Mutating an antibody Fv against a DUF3307 domain-containing protein

The target is a DUF3307 domain-containing protein from Bacillota: MSNFDILLLAHLVGDYLFQTNWMAVNKVRQWLPLITHSMVYTLTVWVISFLGFHGLPWRACILIFICHIFLDRRNFVFFWSKHVMGLKNGEPSWLHTIADQTFHIIVLALALLV

The starting Fv, with heavy (H:) and light (L:) chains each numbered sequentially: VH: QVQLVQSGAEVKKPGASVKVSCKASGYTFTNSIINWMRQAPGQGLEWMGWIIPNSGSTTYADKFQGRVTFTLDTSISTAYMELSRLRSDDTAVYYCARIPVYRHYPTLAFDIWGQGTLVTVSS VL: DVVMTQSPLSLPVTLGQPASISCRSSQSPPYEFDELNLHWYLQKPGQSPQLLIYLLSDRASGVPDRFSGSGSGTDFTLKISRVEAEDVGVYYCMQALDEIDTFGQGTKLEIK

This is the structural model for those sequences.
Amino acid sequence: MSNFDILLLAHLVGDYLFQTNWMAVNKVRQWLPLITHSMVYTLTVWVISFLGFHGLPWRACILIFICHIFLDRRNFVFFWSKHVMGLKNGEPSWLHTIADQTFHIIVLALALLV
Amino acid sequence: QVQLVQSGAEVKKPGASVKVSCKASGYTFTNSIINWMRQAPGQGLEWMGWIIPNSGSTTYADKFQGRVTFTLDTSISTAYMELSRLRSDDTAVYYCARIPVYRHYPTLAFDIWGQGTLVTVSS
Amino acid sequence: DVVMTQSPLSLPVTLGQPASISCRSSQSPPYEFDELNLHWYLQKPGQSPQLLIYLLSDRASGVPDRFSGSGSGTDFTLKISRVEAEDVGVYYCMQALDEIDTFGQGTKLEIK
């Protein structure tokens, strides 16, 4: 299992299994739940990376944390899906979700390079 | 049949308080943000603030800070707006509206509005 | 505080002709993508407001394609390519920034 495979599993754990309903709903308009989710996500990724391949450096954790906040503010992903992918009127909604998840996964790949 | 149904019209005297209800149906109440607006006769819409049913967190517009309180009864999927120390210029139609919250797709748009509640403040 | 300024405030239009409503924010958004937090509502006579356009340019369900939204920076525009009788009402822009929602004053569209 590659280091990236381990980070992909960590992403799913951090973003789906450890995102409580409180985080998911309240981060939409409030900074504290957004930051809390991003800290839980980053800690989850670091812990799993430590167990899998002796951990990520602090530079990588900062990149993951900051980029996760940026992407979860959703405006960038909406911008990309609308203007680059040409998605209109919110359809199909599952493709917006895949676009969001793809950007999060790209950040993890970049984290392996720093 | 997603809808928000508000309580009926009220007539109040200056100095009193009014409490308007907004009952949600057809969706999961805690997966939304409830916003309150008002519209004085012949005037535009004015945002009063929001409440998040999941946590009870609120934000009030500066103009209403100290006079308005948003509350919830999640057991009956209902939000409340209470405005105190009423004045004649508080005469308006009061609306609730929701922002639906879906994971990875919140638009911050008000997609469903209540029918409005006329509050008349007169001596 | 953000102030949203709509122009014109009253818009008499001949049936079948195009209409254009502008909306200007007093503050630039922090990032260019934050322009997407602009929505348009239509309040038909005697009704509650209804969502018309969200995220700058996306039409709400059931909204005809003769309605379009656009904009950048602080300047936003709603266009109706061919006005119909059912389009009568008051149009509001709303900007959702900094946990605060701000409405424009409204533009009353009437058939002349």

All structures and effects described here are predictions, and none rests on a binding measurement.

The first trial combines H:Ser55→Phe, H:Thr107→Asn, L:Tyr54→Leu and L:Ser57→Tyr. It ranks far lower than the start, which remains the incumbent. Hydrogen bonds to target residues (written without a prefix) Asn26, Lys82, Asn89 and Gly90 give way to packing against Trp22, His83 and Asn89, apparently a poor exchange.

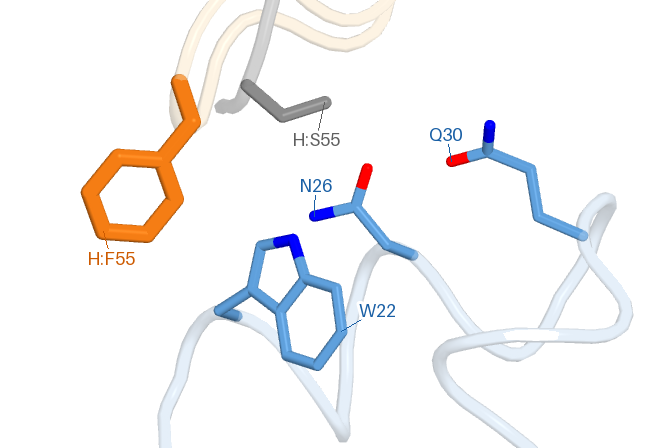
H:Ser55→Phe beside Trp22, Asn26 and Gln30, with the old side chain gray, the new one orange and target residues blue. Only one of the repeated predictions is pictured each time, with dashes for its possible hydrogen bonds; the discussion ignores those that don't recur across predictions.

The second trial makes H:Leu108→Trp, L:Phe33→Asn, L:Leu36→Phe and L:Asp101→Met, and the calculation strongly disfavors it. In the incumbent, L:Phe33 and L:Leu36 of CDR-L1 cover a patch formed by Phe70, Phe76, Phe78 and Phe79, while H:Leu108 touches Arg29 and L:Asp101 pairs with its charge. Disturbing both sites may be costly, but the variant has no reliable pose to inspect.

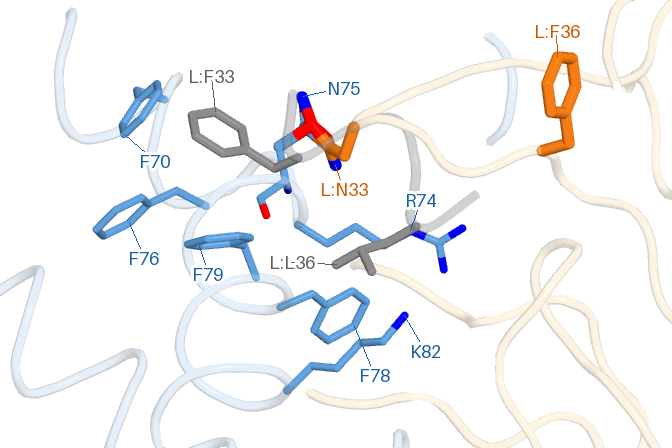
L:Phe33→Asn and L:Leu36→Phe with Phe70, Phe76, Phe78 and Phe79.

Next come H:Trp50→Glu, L:Asp34→Gln, L:Leu36→Ala and L:Asp58→Tyr. The predicted effect is strongly negative. H:Glu50 gains a salt bridge to Arg29, but the aspartates' bridges to Arg73 and Lys82 disappear, and the short L:Ala36 hardly reaches the phenylalanine patch. These losses plausibly outweigh the gain.

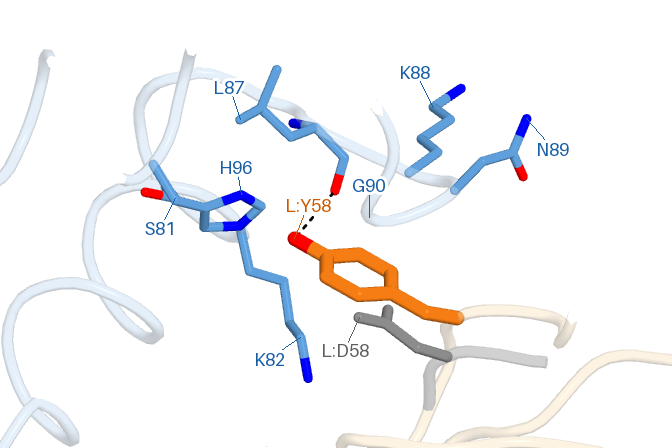
L:Asp58→Tyr with Lys82, Leu87, Lys88 and Asn89.

Tried alone, H:Val101→Ile in CDR-H3 scores below the incumbent. Both side chains rest against Val25 and Val28, so the contacts leave the cost of the extra carbon unexplained.

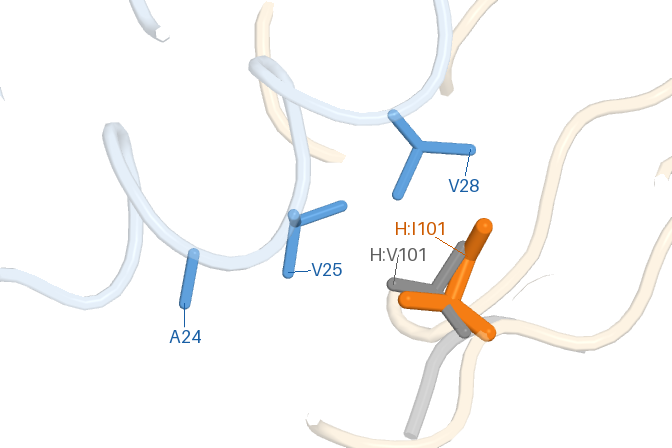
H:Val101→Ile with Ala24, Val25 and Val28.

The fifth trial joins H:Thr30→Ser, H:Ser55→Ile, L:Tyr54→Val and L:Asp58→Ser, and ranks far lower. It replaces side chains that bond to Asn26, Lys82 and the backbone of Asn89 and Gly90. That may account for the result, although the new pose is too uncertain to interpret.

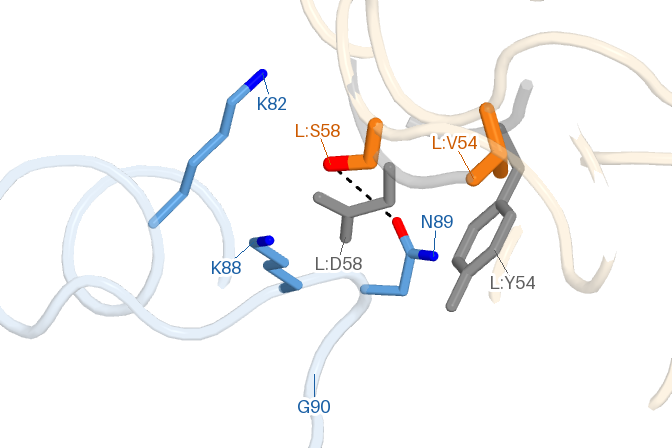
L:Asp58→Ser and L:Tyr54→Val with Lys82, Asn89 and Gly90.

With H:Arg103→Gln, H:His104→Ser, L:Asn37→Ser and L:Arg59→Leu, the predicted effect is about neutral. CDR-H3 gives up its packing against Thr97, while L:Ser37 gains a hydrogen bond to Asn75 and L:Leu59 leans on Asn89. Gains and losses may cancel, and the starting design stays.

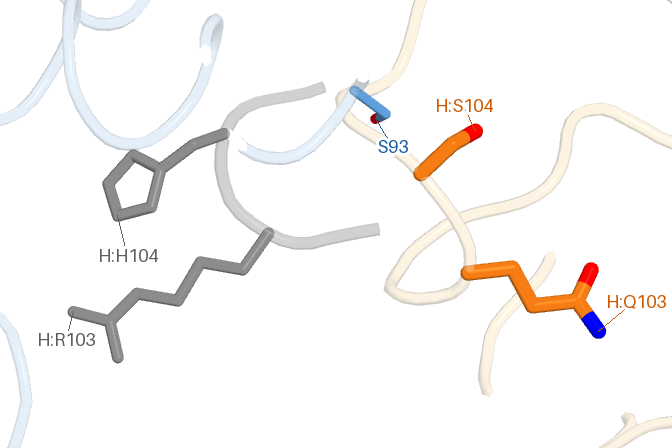
H:His104→Ser and H:Arg103→Gln near Ser93, with the old binder superimposed on the new pose.

The seventh trial introduces H:Tyr105→Gly, L:Tyr54→His, L:Asp58→Leu and L:Arg59→Lys, a set predicted to destabilize the complex. Glycine forfeits the ring's contacts with Phe78, Gly90 and His96. The light chain loses its salt bridge to Lys82 and its hydrogen bonds to Asn89 and Gly90. New bonds from the CDR-H3 backbone to Arg74 seem insufficient to compensate.

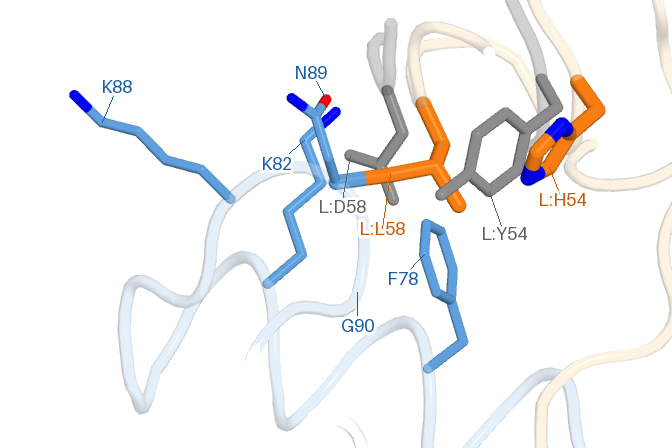
L:Asp58→Leu and L:Tyr54→His with Phe78, Lys82, Asn89 and Gly90.

The eighth trial is H:Pro106→Tyr in CDR-H3, which ranks higher and becomes the incumbent. Tyrosine keeps proline's packing against Val28 and Arg74 and adds a hydrogen bond to the Asp72 backbone. Nearby, H:Arg103 now bonds to the Gln19 backbone and H:His104 to Tyr16. The benefit probably comes from a ring that preserves packing while extending a hydroxyl to a new partner, perhaps helped by adjustment of the loop.

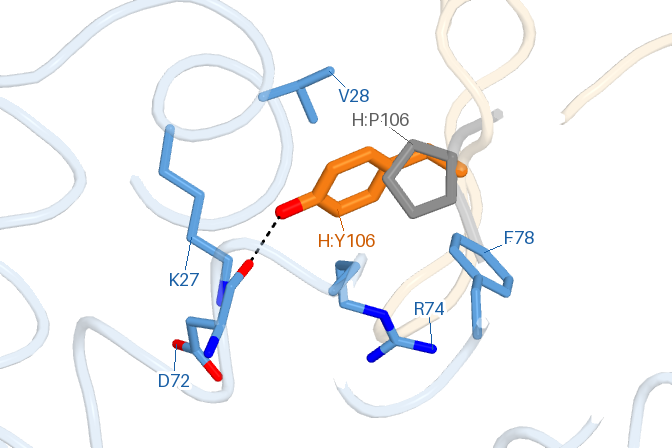
H:Pro106→Tyr with Val28, Asp72 and Arg74.

On this background, L:Asp34→Ala in CDR-L1 leaves the ranking essentially unchanged and is not kept. The salt bridge to Arg73 and the hydrogen bond to Asn75 both vanish. They may contribute little net stability, since a charged group must shed water to pair, or shifts in the CDR-H3 contacts may offset their loss.

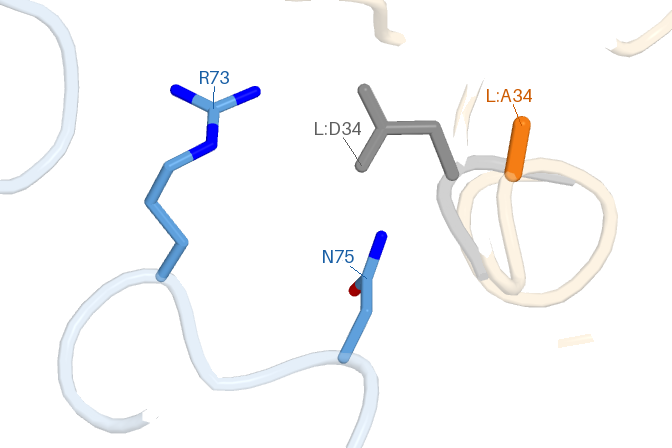
L:Asp34→Ala with Arg73 and Asn75.

The tenth trial combines H:Tyr106→Pro, H:Thr107→Tyr, L:Tyr31→Leu and L:Asn37→Gln. It scores far below the incumbent. With proline restored, the bonds to Asp72, Gln19 and Tyr16 are gone, while the other mutated positions keep their partners. The reversion is thus a likely contributor, though it may not explain the whole drop.

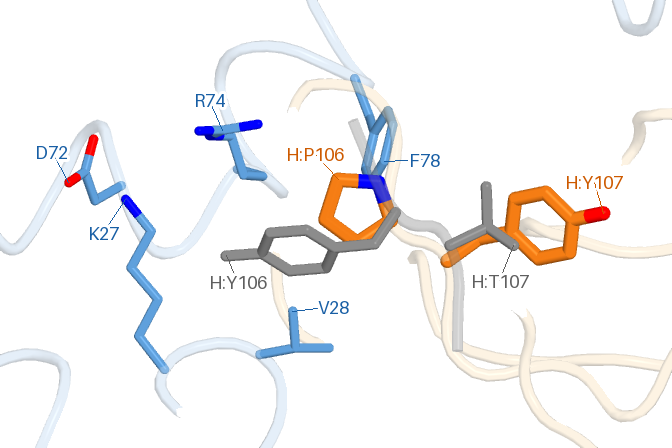
H:Tyr106→Pro and H:Thr107→Tyr with Val28, Asp72, Arg74 and Phe78.

H:Asn54→His, H:Ser57→Thr, H:Tyr105→Trp and L:Asn37→Asp follow, and together are strongly disfavored by the calculation. Tryptophan spreads across the target from Asn89 to Pro92, and L:Asp37 forms a salt bridge with Arg74. However, H:His54 lacks the asparagine's bond to Asn26, H:Ile52 leaves Gln30, and L:Leu36 leaves Phe78. The added contacts may come at the expense of the existing fit.

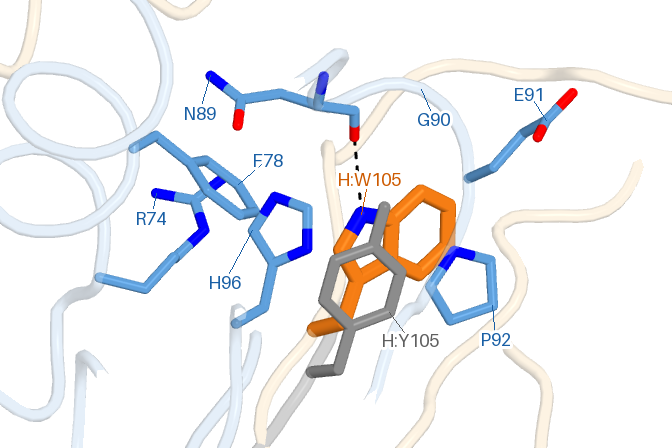
H:Tyr105→Trp with Phe78, Asn89, Gly90, Pro92 and His96.

The twelfth trial makes H:Ala109→Thr, L:Arg59→Ser, L:Asp98→Tyr and L:Ile100→Thr. The predicted effect is positive, and all four mutations are carried forward. In CDR-L3, where aspartate had no stable partner, L:Tyr98 lies against Val28, Arg29, Gln30, Trp31 and Arg73. It also hydrogen-bonds to the backbone of Lys27 and Gln30, and through its own backbone to Arg29. L:Ser59 and L:Thr100 retain existing backbone bonds, and H:Thr109 makes no lasting contact. The tyrosine is therefore the likeliest source of the gain, but no trial isolates it.

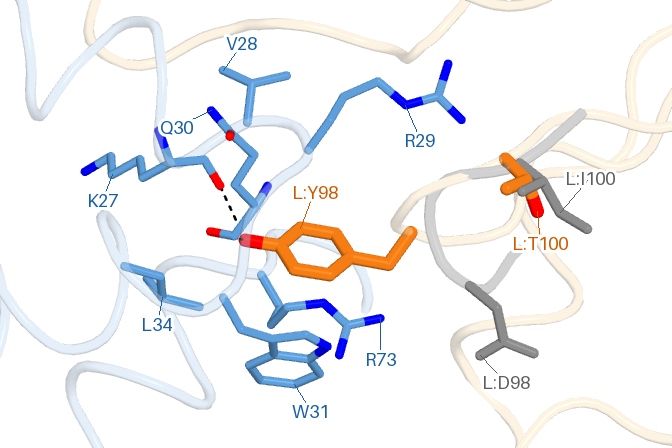
L:Asp98→Tyr and L:Ile100→Thr with Lys27 through Trp31 and Arg73, the old binder superimposed on the new pose.

H:Thr107→Tyr by itself scores about level with the new incumbent and is not adopted. Either residue packs against Phe78, but with tyrosine present, neighboring H:Tyr105 loses contact with Phe78 and His96. The two rings may compete for space.

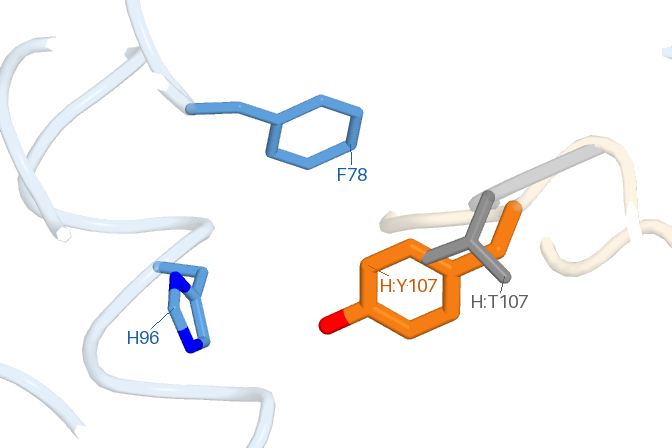
H:Thr107→Tyr with Phe78 and His96.

The fourteenth trial, H:Asn31→Phe, L:Tyr54→Phe, L:Ser59→Asp and L:Asp101→Phe, is predicted to destabilize the complex greatly. Hydrogen bonds to Asn21 and Asn89 are lost along with the salt bridge to Arg29, and the Fv sits differently on the target. Given that shift, no single mutation can be blamed.

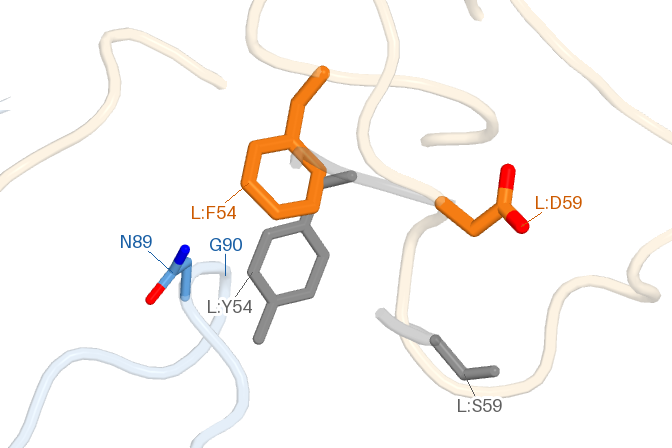
L:Tyr54→Phe and L:Ser59→Asp with Asn89 and Gly90.

The fifteenth trial brings together H:Ile99→Leu, H:Tyr105→Asn, H:Thr107→Tyr and L:Glu32→Pro. The calculation favors it, and it replaces the incumbent. H:Asn105 trades aromatic packing for a hydrogen bond to Arg74, while H:Tyr107 lies against Phe78, an arrangement that could relieve competition between rings. L:Pro32 only grazes Asn75, and packing against Arg29 diminishes at H:Leu99 and H:Leu108. The individual contributions remain unresolved.

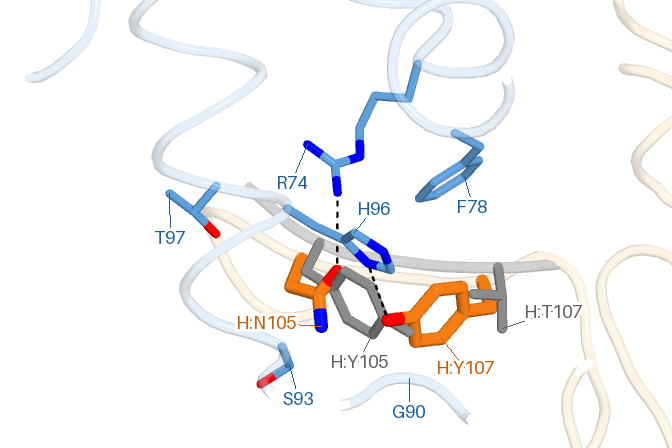
H:Tyr105→Asn and H:Thr107→Tyr with Arg74, Phe78 and His96.

This design is the best overall, ranking far higher than the start, with a confidently predicted interface: VH: QVQLVQSGAEVKKPGASVKVSCKASGYTFTNSIINWMRQAPGQGLEWMGWIIPNSGSTTYADKFQGRVTFTLDTSISTAYMELSRLRSDDTAVYYCARLPVYRHNYYLTFDIWGQGTLVTVSS VL: DVVMTQSPLSLPVTLGQPASISCRSSQSPPYPFDELNLHWYLQKPGQSPQLLIYLLSDSASGVPDRFSGSGSGTDFTLKISRVEAEDVGVYYCMQALYETDTFGQGTKLEIK

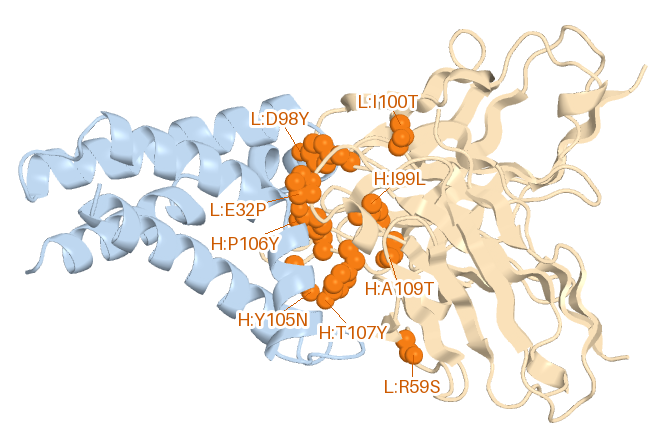
The final complex, with the target pale blue, the binder pale orange and side chains that differ from the start as orange spheres.

The predictions favor a binder that covers the target's Val28 and Arg29 region with side chains able both to pack and to bond to backbone. H:Tyr106 is the clearest case and L:Tyr98 a probable one, alongside packing from H:Ile33 and H:Trp50 and a negative charge at L:Asp101. The phenylalanine patch appears to suit the nonpolar surfaces of L:Phe33 and L:Leu36, with H:Tyr107 accompanied by a smaller, polar H:Asn105. The favored designs also keep H:Asn54 and H:Ser55 bonded to Asn26, and L:Tyr54, L:Ser57 and L:Asp58 as polar partners for Lys82 and the Asn89 loop, although this evidence comes from combined mutations.

The calculation tolerates losing the charge at L:Asp34. It disfavors enlarging H:Val101 to isoleucine, as well as combinations that strip the polar partners from Asn26, Arg29 or Lys82, even when they offer new packing in return.